# An antibody against a TfoX/Sxy family protein

How does an antibody grip a surface where positive and negative charges sit side by side, with only scattered hydrophobic groups among them? A charge that suits one neighbor may repel the next, and covering either costs it its water. That was the problem posed by this site on a TfoX/Sxy family protein from Avibacterium paragallinarum.

The target sequence: MEQVESEQKKKALSKEGSIKNLINLSIKHERLLHKIDVDSVETFFEVGPAHCYIELRKRGFSVNLAFFWSLTAAYLNKHFTLLTQEEKDNALELLNDLLANEGMRQINLIKD

The starting antibody Fv: VH: EVQLVQSGAEVKKPGESLKISCRGSGYDFTKDWTGWVRQMPGKGLEWMGIIFPGDSDTRYSPSFQGQVTISADKSINTAYLQWSSLKASDTAMYYCARFSLLTSRRLKPKEYWGQGTLVTVSS VL: DIQMTQSPSSLSASVGDRVTITCRASQSIKKDLNWYQQKPGKTPKLLIYAASRLQSGVPSRFSGSGSGTDFTLTISSLQPEDFATYYCQQFVNLSSASFGQGTKVEIK

Co-folded model of the target and the binder:
Amino acid sequence: MEQVESEQKKKALSKEGSIKNLINLSIKHERLLHKIDVDSVETFFEVGPAHCYIELRKRGFSVNLAFFWSLTAAYLNKHFTLLTQEEKDNALELLNDLLANEGMRQINLIKD
Amino acid sequence: EVQLVQSGAEVKKPGESLKISCRGSGYDFTKDWTGWVRQMPGKGLEWMGIIFPGDSDTRYSPSFQGQVTISADKSINTAYLQWSSLKASDTAMYYCARFSLLTSRRLKPKEYWGQGTLVTVSS
Amino acid sequence: DIQMTQSPSSLSASVGDRVTITCRASQSIKKDLNWYQQKPGKTPKLLIYAASRLQSGVPSRFSGSGSGTDFTLTISSLQPEDFATYYCQQFVNLSSASFGQGTKVEIK
Repeated sequence: MEQVESEQKKKALSKEGSIKNLINLSIKHERLLHKIDVDSVETFFEVGPAHCYIELRKRGFSVNLAFFWSLTAAYLNKHFTLLTQEEKDNALELLNDLLANEGMRQINLIKD
Repeated sequence: EVQLVQSGAEVKKPGESLKISCRGSGYDFTKDWTGWVRQMPGKGLEWMGIIFPGDSDTRYSPSFQGQVTISADKSINTAYLQWSSLKASDTAMYYCARFSLLTSRRLKPKEYWGQGTLVTVSS
Repeated sequence: DIQMTQSPSSLSASVGDRVTITCRASQSIKKDLNWYQQKPGKTPKLLIYAASRLQSGVPSRFSGSGSGTDFTLTISSLQPEDFATYYCQQFVNLSSASFGQGTKVEIK
């Protein structure tokens, strides 16, 4: 039931057609995503936060972890302050797997 | 229909300035990269640089950095390639193109090319 | 900068032949490689993107393979309209999205 409602909501958001209008996102997010050919809400949901973040980094655009969290929360259609620790851990695990596959430095939340 | 229409052929002398144009239509020009490619007579394709007209983010090939200026006027959906002082070695065909950065295996490219502008620089 | 080296620089082939063109990058570019076709007096046409994906409207006799530093464009059965110059291009870095030197395919 909740998964079906989530997919129907994503379809509705795709029909609205503007990335900058997604929760947590702005014209700055939209502009960066356009630069990697993510030019619609539908494409954003198909590609996902981790692939968007990596492509931006790979192409030399300066994006930080806060940017990744904004994309992740927008993907889950919730305010970023409502991301659970489990959601964050899962998103980082996927991102780090993809970074490793690209030969890129993985993200370590503990820096000492 | 996506189109990139370039300005007409130019015959110039060394030392003259020149600005050639590439007008995009059928898509949101401010949301896509427009690049420039040189092809000298009988030679291969050479990357010159690229611009994102939405915020004028401009990237040059090292071989062309400081040799040409790439710019855009988003109010008329037009990108430009400009020389302040032409040399005979600038004789070439110049293509503009809407380049697609392939971000994943699921994204199809949105790549289109202009018809080219022949620039002839001779005494 | 990433240098792209194509081989051969030219080849002669007959209609129906299988043609293979190679492209080597000076460092790994993963799968960020495009193949273009250019006929005399015409604009370049994108054939293959992401090393192996066929662009819309391109005949299935064209195929691309490779990853990392070594890439191949194959034409399984050469047709009269395939006589052209072929270029590989890496597009990893926007400032240096360089092309190979080209491979001219001529009729024999």

All structures and binding effects here were computed, and none was measured. Antibody residues are labeled VH or VL and numbered sequentially along each chain. Each candidate was compared with the parent, the best design up to that point.

## VH D57E and VH R59S

The first candidate, VH D57E with VH R59S, was predicted to bind worse. VH D57 had formed a salt bridge with target K35, while VH R59 only grazed target R59 and F61. Glutamate kept the charge but lengthened its reach, perhaps unhelpfully, though no reliable pose emerged to show it.

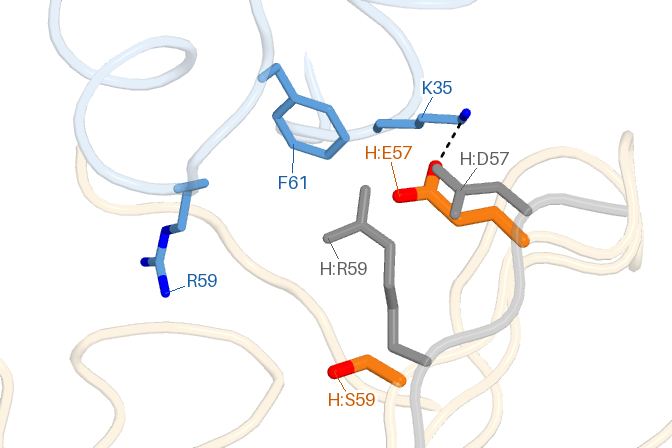
VH D57E and VH R59S near target K35, R59 and F61, with old side chains gray, new ones orange and target residues blue. Throughout, dashed lines are the polar contacts of just the one model drawn; the text goes by what most predictions agree on, which may be fewer bonds.

## VH D55P and VH R59Y

Pairing VH D55P with VH R59Y brought a large predicted loss. VH D55 had rested against target R31 and also paired with K35. Proline removed that charge and constrained the backbone, either of which could have hurt, but the complex could not be modelled with confidence.

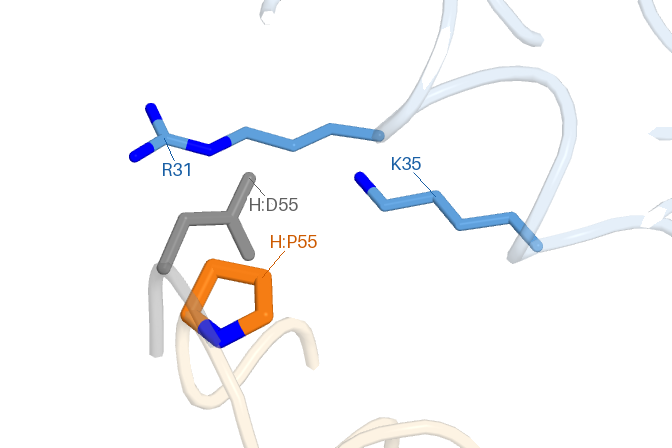
VH D55P with target R31 and K35.

## VH F52D and VH S100Y

With VH F52D and VH S100Y, predicted affinity was far lower. VH F52 had lain against target H34 and K35, and the small VH S100 had hydrogen-bonded to target D37. No dependable structure remained to separate the effects of losing one ring and adding another.

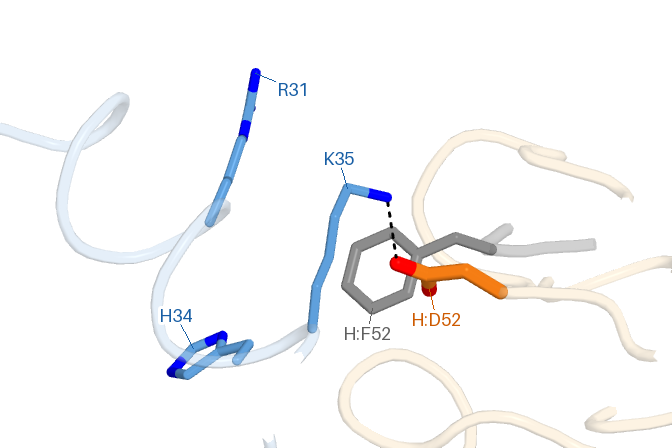
VH F52D beside target R31, H34 and K35.

## VH F52D and VH L102G

Combining VH F52D with VH L102G left predicted binding about level. The aspartate traded ring packing for salt bridges to target R31 and K35, while VH D55 lost touch with R31. Glycine replaced a marginal leucine contact with a backbone hydrogen bond to target D37. The parent stayed, but suspicion for the previous loss shifted toward VH S100Y.

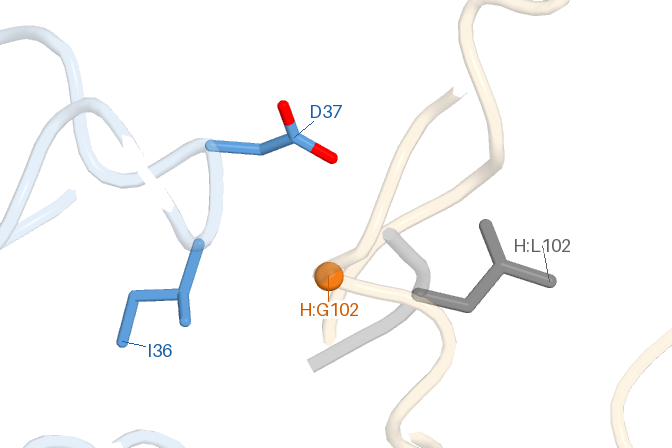
VH L102G with target I36 and D37.

## VH L102F and VH R106I

The candidate carrying VH L102F and VH R106I scored above the parent. Like the leucine, VH F102 only brushed target D37 and E55. VH R106 had hydrogen-bonded to the backbone of target V47, whereas isoleucine packed against V47 and H51. A nonpolar side chain plausibly suited that patch, although neither change was tested alone. Both were carried forward.

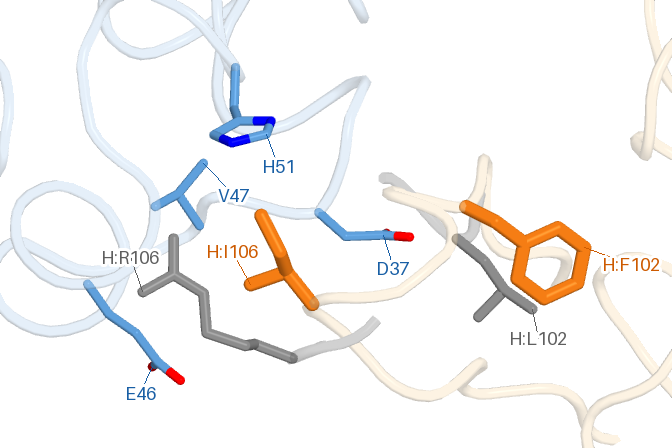
VH L102F and VH R106I among target D37, E46, V47 and H51.

## VH F102K and VH T103V

VH F102K with VH T103V was expected to be a weaker binder. Valine gained packing against target I36, V47, H51 and E55, while lysine made only glancing contact. However, the backbone hydrogen bond from VH L101 to target D37 disappeared, as did the salt bridge from VL D32 to target R59. Those losses may have outweighed the packing.

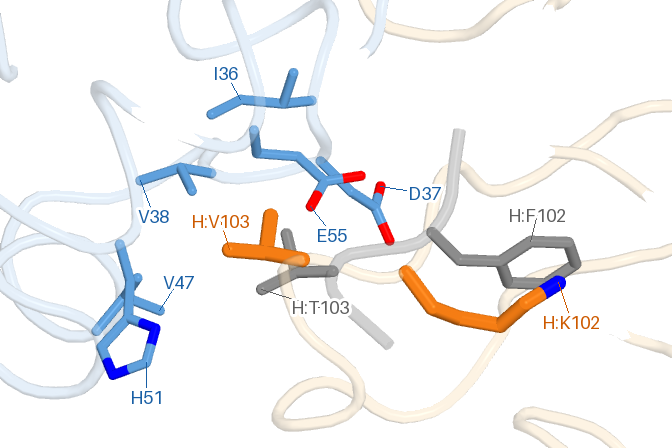
VH T103V and VH F102K with target I36, D37, V38, V47, H51 and E55.

## VH D57S and VH L101Y

Introducing VH D57S and VH L101Y sent predicted affinity far lower. Serine gave up the charge facing target K35, and tyrosine added bulk where the CDR-H3 backbone had bonded to target D37. Without a trustworthy pose, either remained a possible cause.

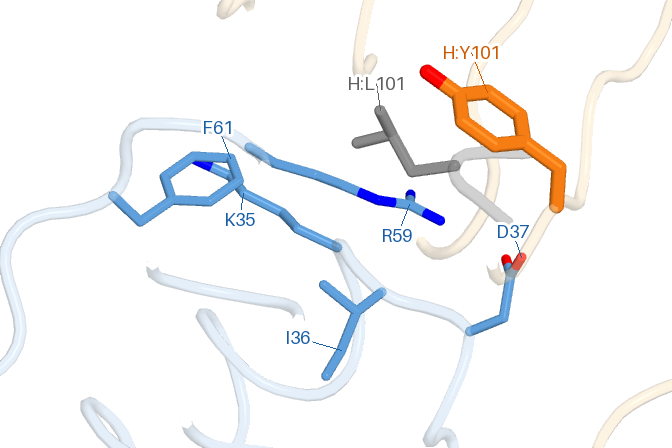
VH L101Y near target K35, I36, D37, R59 and F61.

## VH D57K and VH L107V

VH D57K together with VH L107V was predicted to bind much worse. The first put a positive charge where an acid had met target K35, and the second shortened a leucine that had covered target D37, T43 and V47. Repulsion and lost packing were both plausible, but the pose was uncertain.

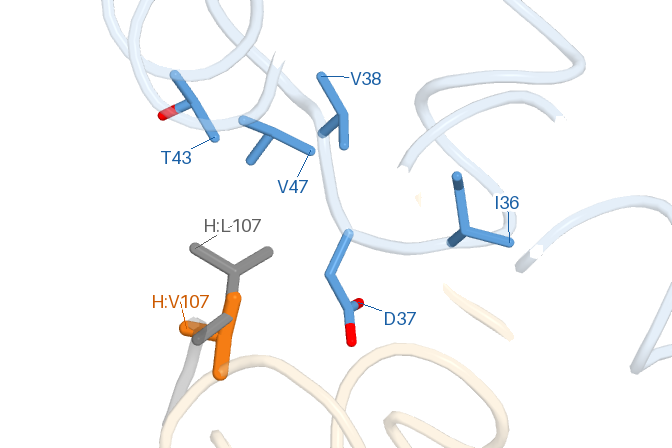
VH L107V, with the variant laid onto the earlier design's pose, near target I36, D37, V38, T43 and V47.

## VH D57S and VL D32E

A large predicted loss followed VH D57S with VL D32E. Serine reduced the salt bridge with target K35 to a hydrogen bond. VL E32 reached target K58 as well as R59, but also approached the like-charged target E102. That repulsion and the weakened hold on K35 may have cost more than was gained, even with VH F102 now touching target V38.

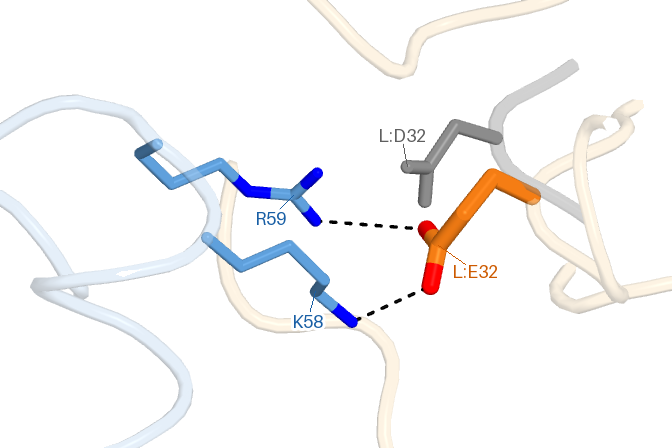
VL D32E facing target K58 and R59.

## VH D57W and VH T103N

Next, VH D57W with VH T103N scored below the parent. Tryptophan replaced the salt bridge with packing on target K35 and F61, and asparagine, like threonine, stayed at the fringe of target E55. Links from VH L101 to target D37, VL K30 to target E102 and VL D32 to target R59 were lost, suggesting a wider disturbance.

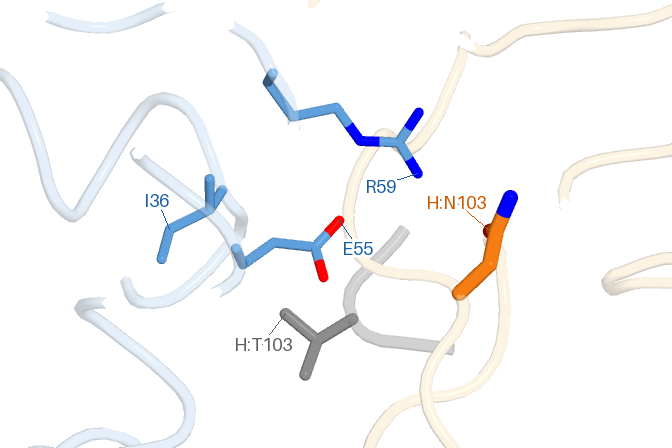
VH T103N with target I36, E55 and R59.

## VH D32Y and VL K30R

VH D32Y with VL K30R was predicted to bind better. VH D32 had sat near another acid, target D37. Tyrosine removed that pairing, and both packed against and hydrogen-bonded to target D39, which lost its salt bridge to VH K110. VL R30 held target E102 more loosely than lysine had, so the tyrosine seemed the likelier contributor. This candidate became the parent.

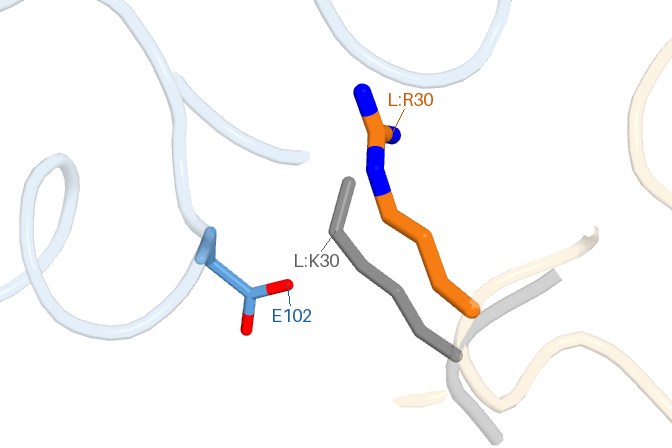
VL K30R beside target E102.

## VH Y32S and VH D55S

Making VH Y32S and VH D55S gave what was expected to be a much weaker binder. VH S32 lost the grip on target D39 and found no lasting replacement. VH S55 hydrogen-bonded to target E42 instead of pairing with K35, in a different pose. The original residues may together have been holding the antibody in register.

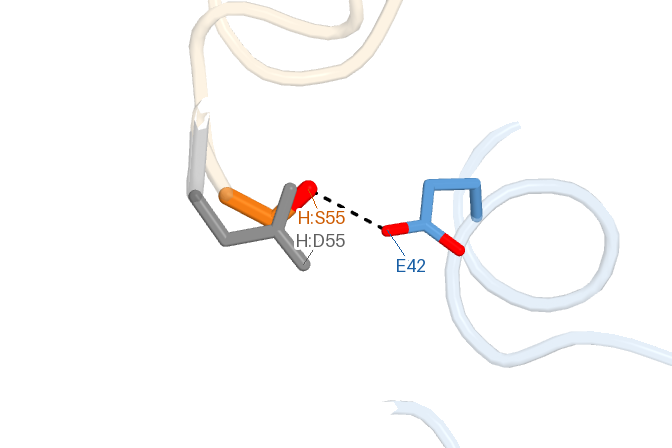
VH D55S and target E42, with the old binder laid onto the new pose.

## VH S100K and VH L107F

For VH S100K with VH L107F, predicted affinity was lower. Lysine packed against target D37, which serine had only skimmed, but formed no salt bridge. Phenylalanine added target E46 to the leucine's contacts with T43 and V47. Meanwhile VH T103 lost its hydrogen bond to target R59, hinting that the added bulk shifted the loop.

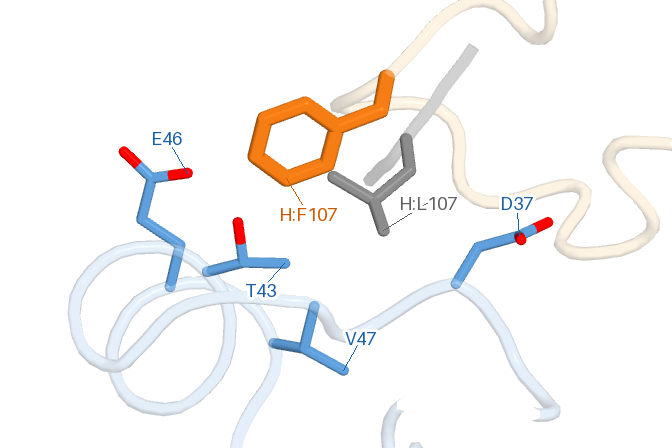
VH L107F against target D37, T43, E46 and V47.

## VH I106M and VL F91Q

VH I106M with VL F91Q made little predicted difference. Methionine still covered target V47 and H51, though not E46, and VH F52 picked up target R31. Glutamine kept the hydrogen bond to target R59, understandably, since it came from the VL backbone. Neither change was kept.

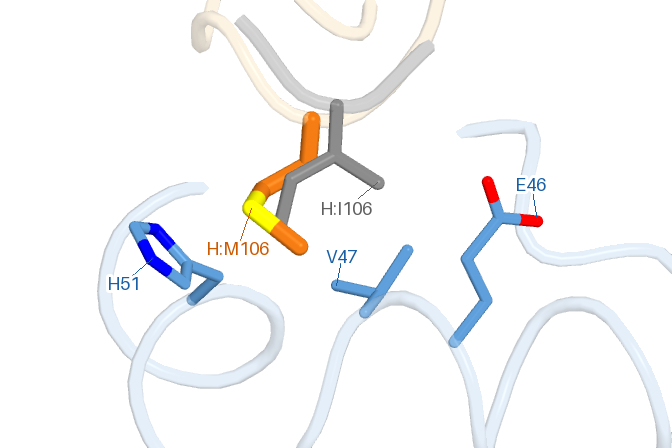
VH I106M with target E46, V47 and H51.

## VH S100D and VH T103S

The VH S100D and VH T103S candidate scored far below the parent. Aspartate pressed a negative charge against target D37, and serine lost the hydrogen bonds that threonine had made to target K58 and R59. Repulsion probably contributed, although neutral and positive replacements for VH S100 had also accompanied losses, so size may have mattered too.

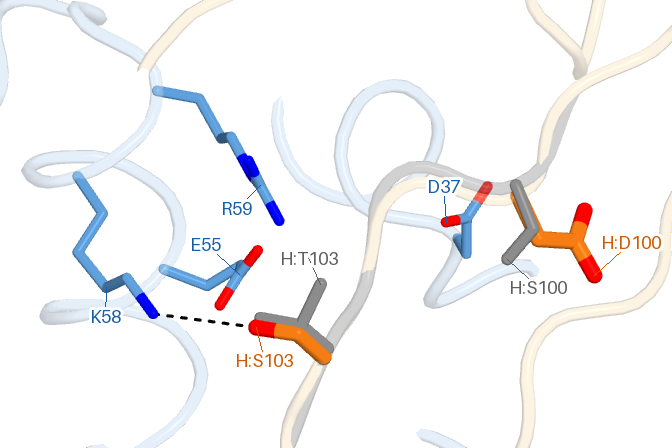
VH T103S and VH S100D near target D37, E55, K58 and R59.

## VH T103N and VL F91Y

Joining VH T103N to VL F91Y produced a predicted gain. Asparagine exchanged threonine's bonds to target K58 and R59 for one to the backbone of I36, and engaged E55 through packing and its own backbone. VL Y91 kept the backbone bond to target R59. VH F102 moved from target V47 to R59, while VH L101 lost its bond to R59 and VH I106 left E46. Both changes were kept. VH T103N had earlier accompanied a loss, so its value apparently depended on its partner or parent.

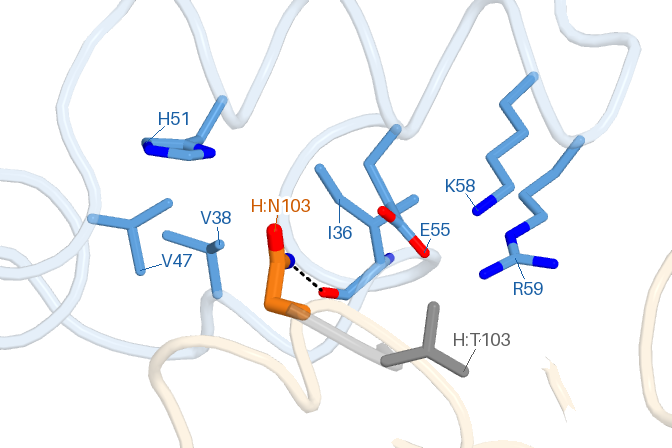
VH T103N among target I36, V38, V47, H51, E55, K58 and R59.

## The resulting design

That last candidate was the best overall, with a confidently modelled interface and predicted binding far better than at the start. It carried VH D32Y, L102F, T103N and R106I, plus VL K30R and F91Y.

Its sequence: VH: EVQLVQSGAEVKKPGESLKISCRGSGYDFTKYWTGWVRQMPGKGLEWMGIIFPGDSDTRYSPSFQGQVTISADKSINTAYLQWSSLKASDTAMYYCARFSLFNSRILKPKEYWGQGTLVTVSS VL: DIQMTQSPSSLSASVGDRVTITCRASQSIRKDLNWYQQKPGKTPKLLIYAASRLQSGVPSRFSGSGSGTDFTLTISSLQPEDFATYYCQQYVNLSSASFGQGTKVEIK

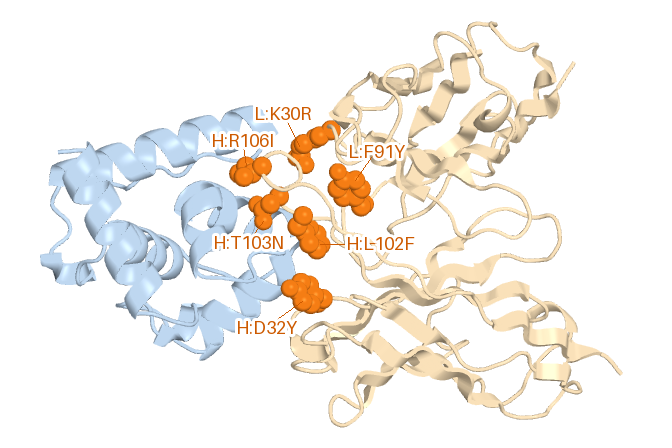
The final complex, with the target pale blue, the binder pale orange and side chains differing from the start as orange spheres.

## What this target wanted

Because changes came in pairs, these preferences were inferred. The predictions favored short acids facing the target's basic residues: VH D55 and D57 at K35, and VL D32 at K58 and R59. VH W33 and F52 packed around target K35, although the latter seemed replaceable. Near the acidic target D37 and D39, they favored a neutral tyrosine at VH 32 and a small serine at VH 100.

In CDR-H3, the favored pattern was VH L101 and F102 bonding to target D37 through their backbones, a polar VH N103 at I36 and E55, and nonpolar VH I106 and L107 over T43, V47 and H51. VL 91 met target R59 through its backbone and tolerated different side chains.

The predictions argued against replacing VH D55 or D57, enlarging VH S100, placing acids near target D37 or E102, and adding packing at the expense of existing polar contacts.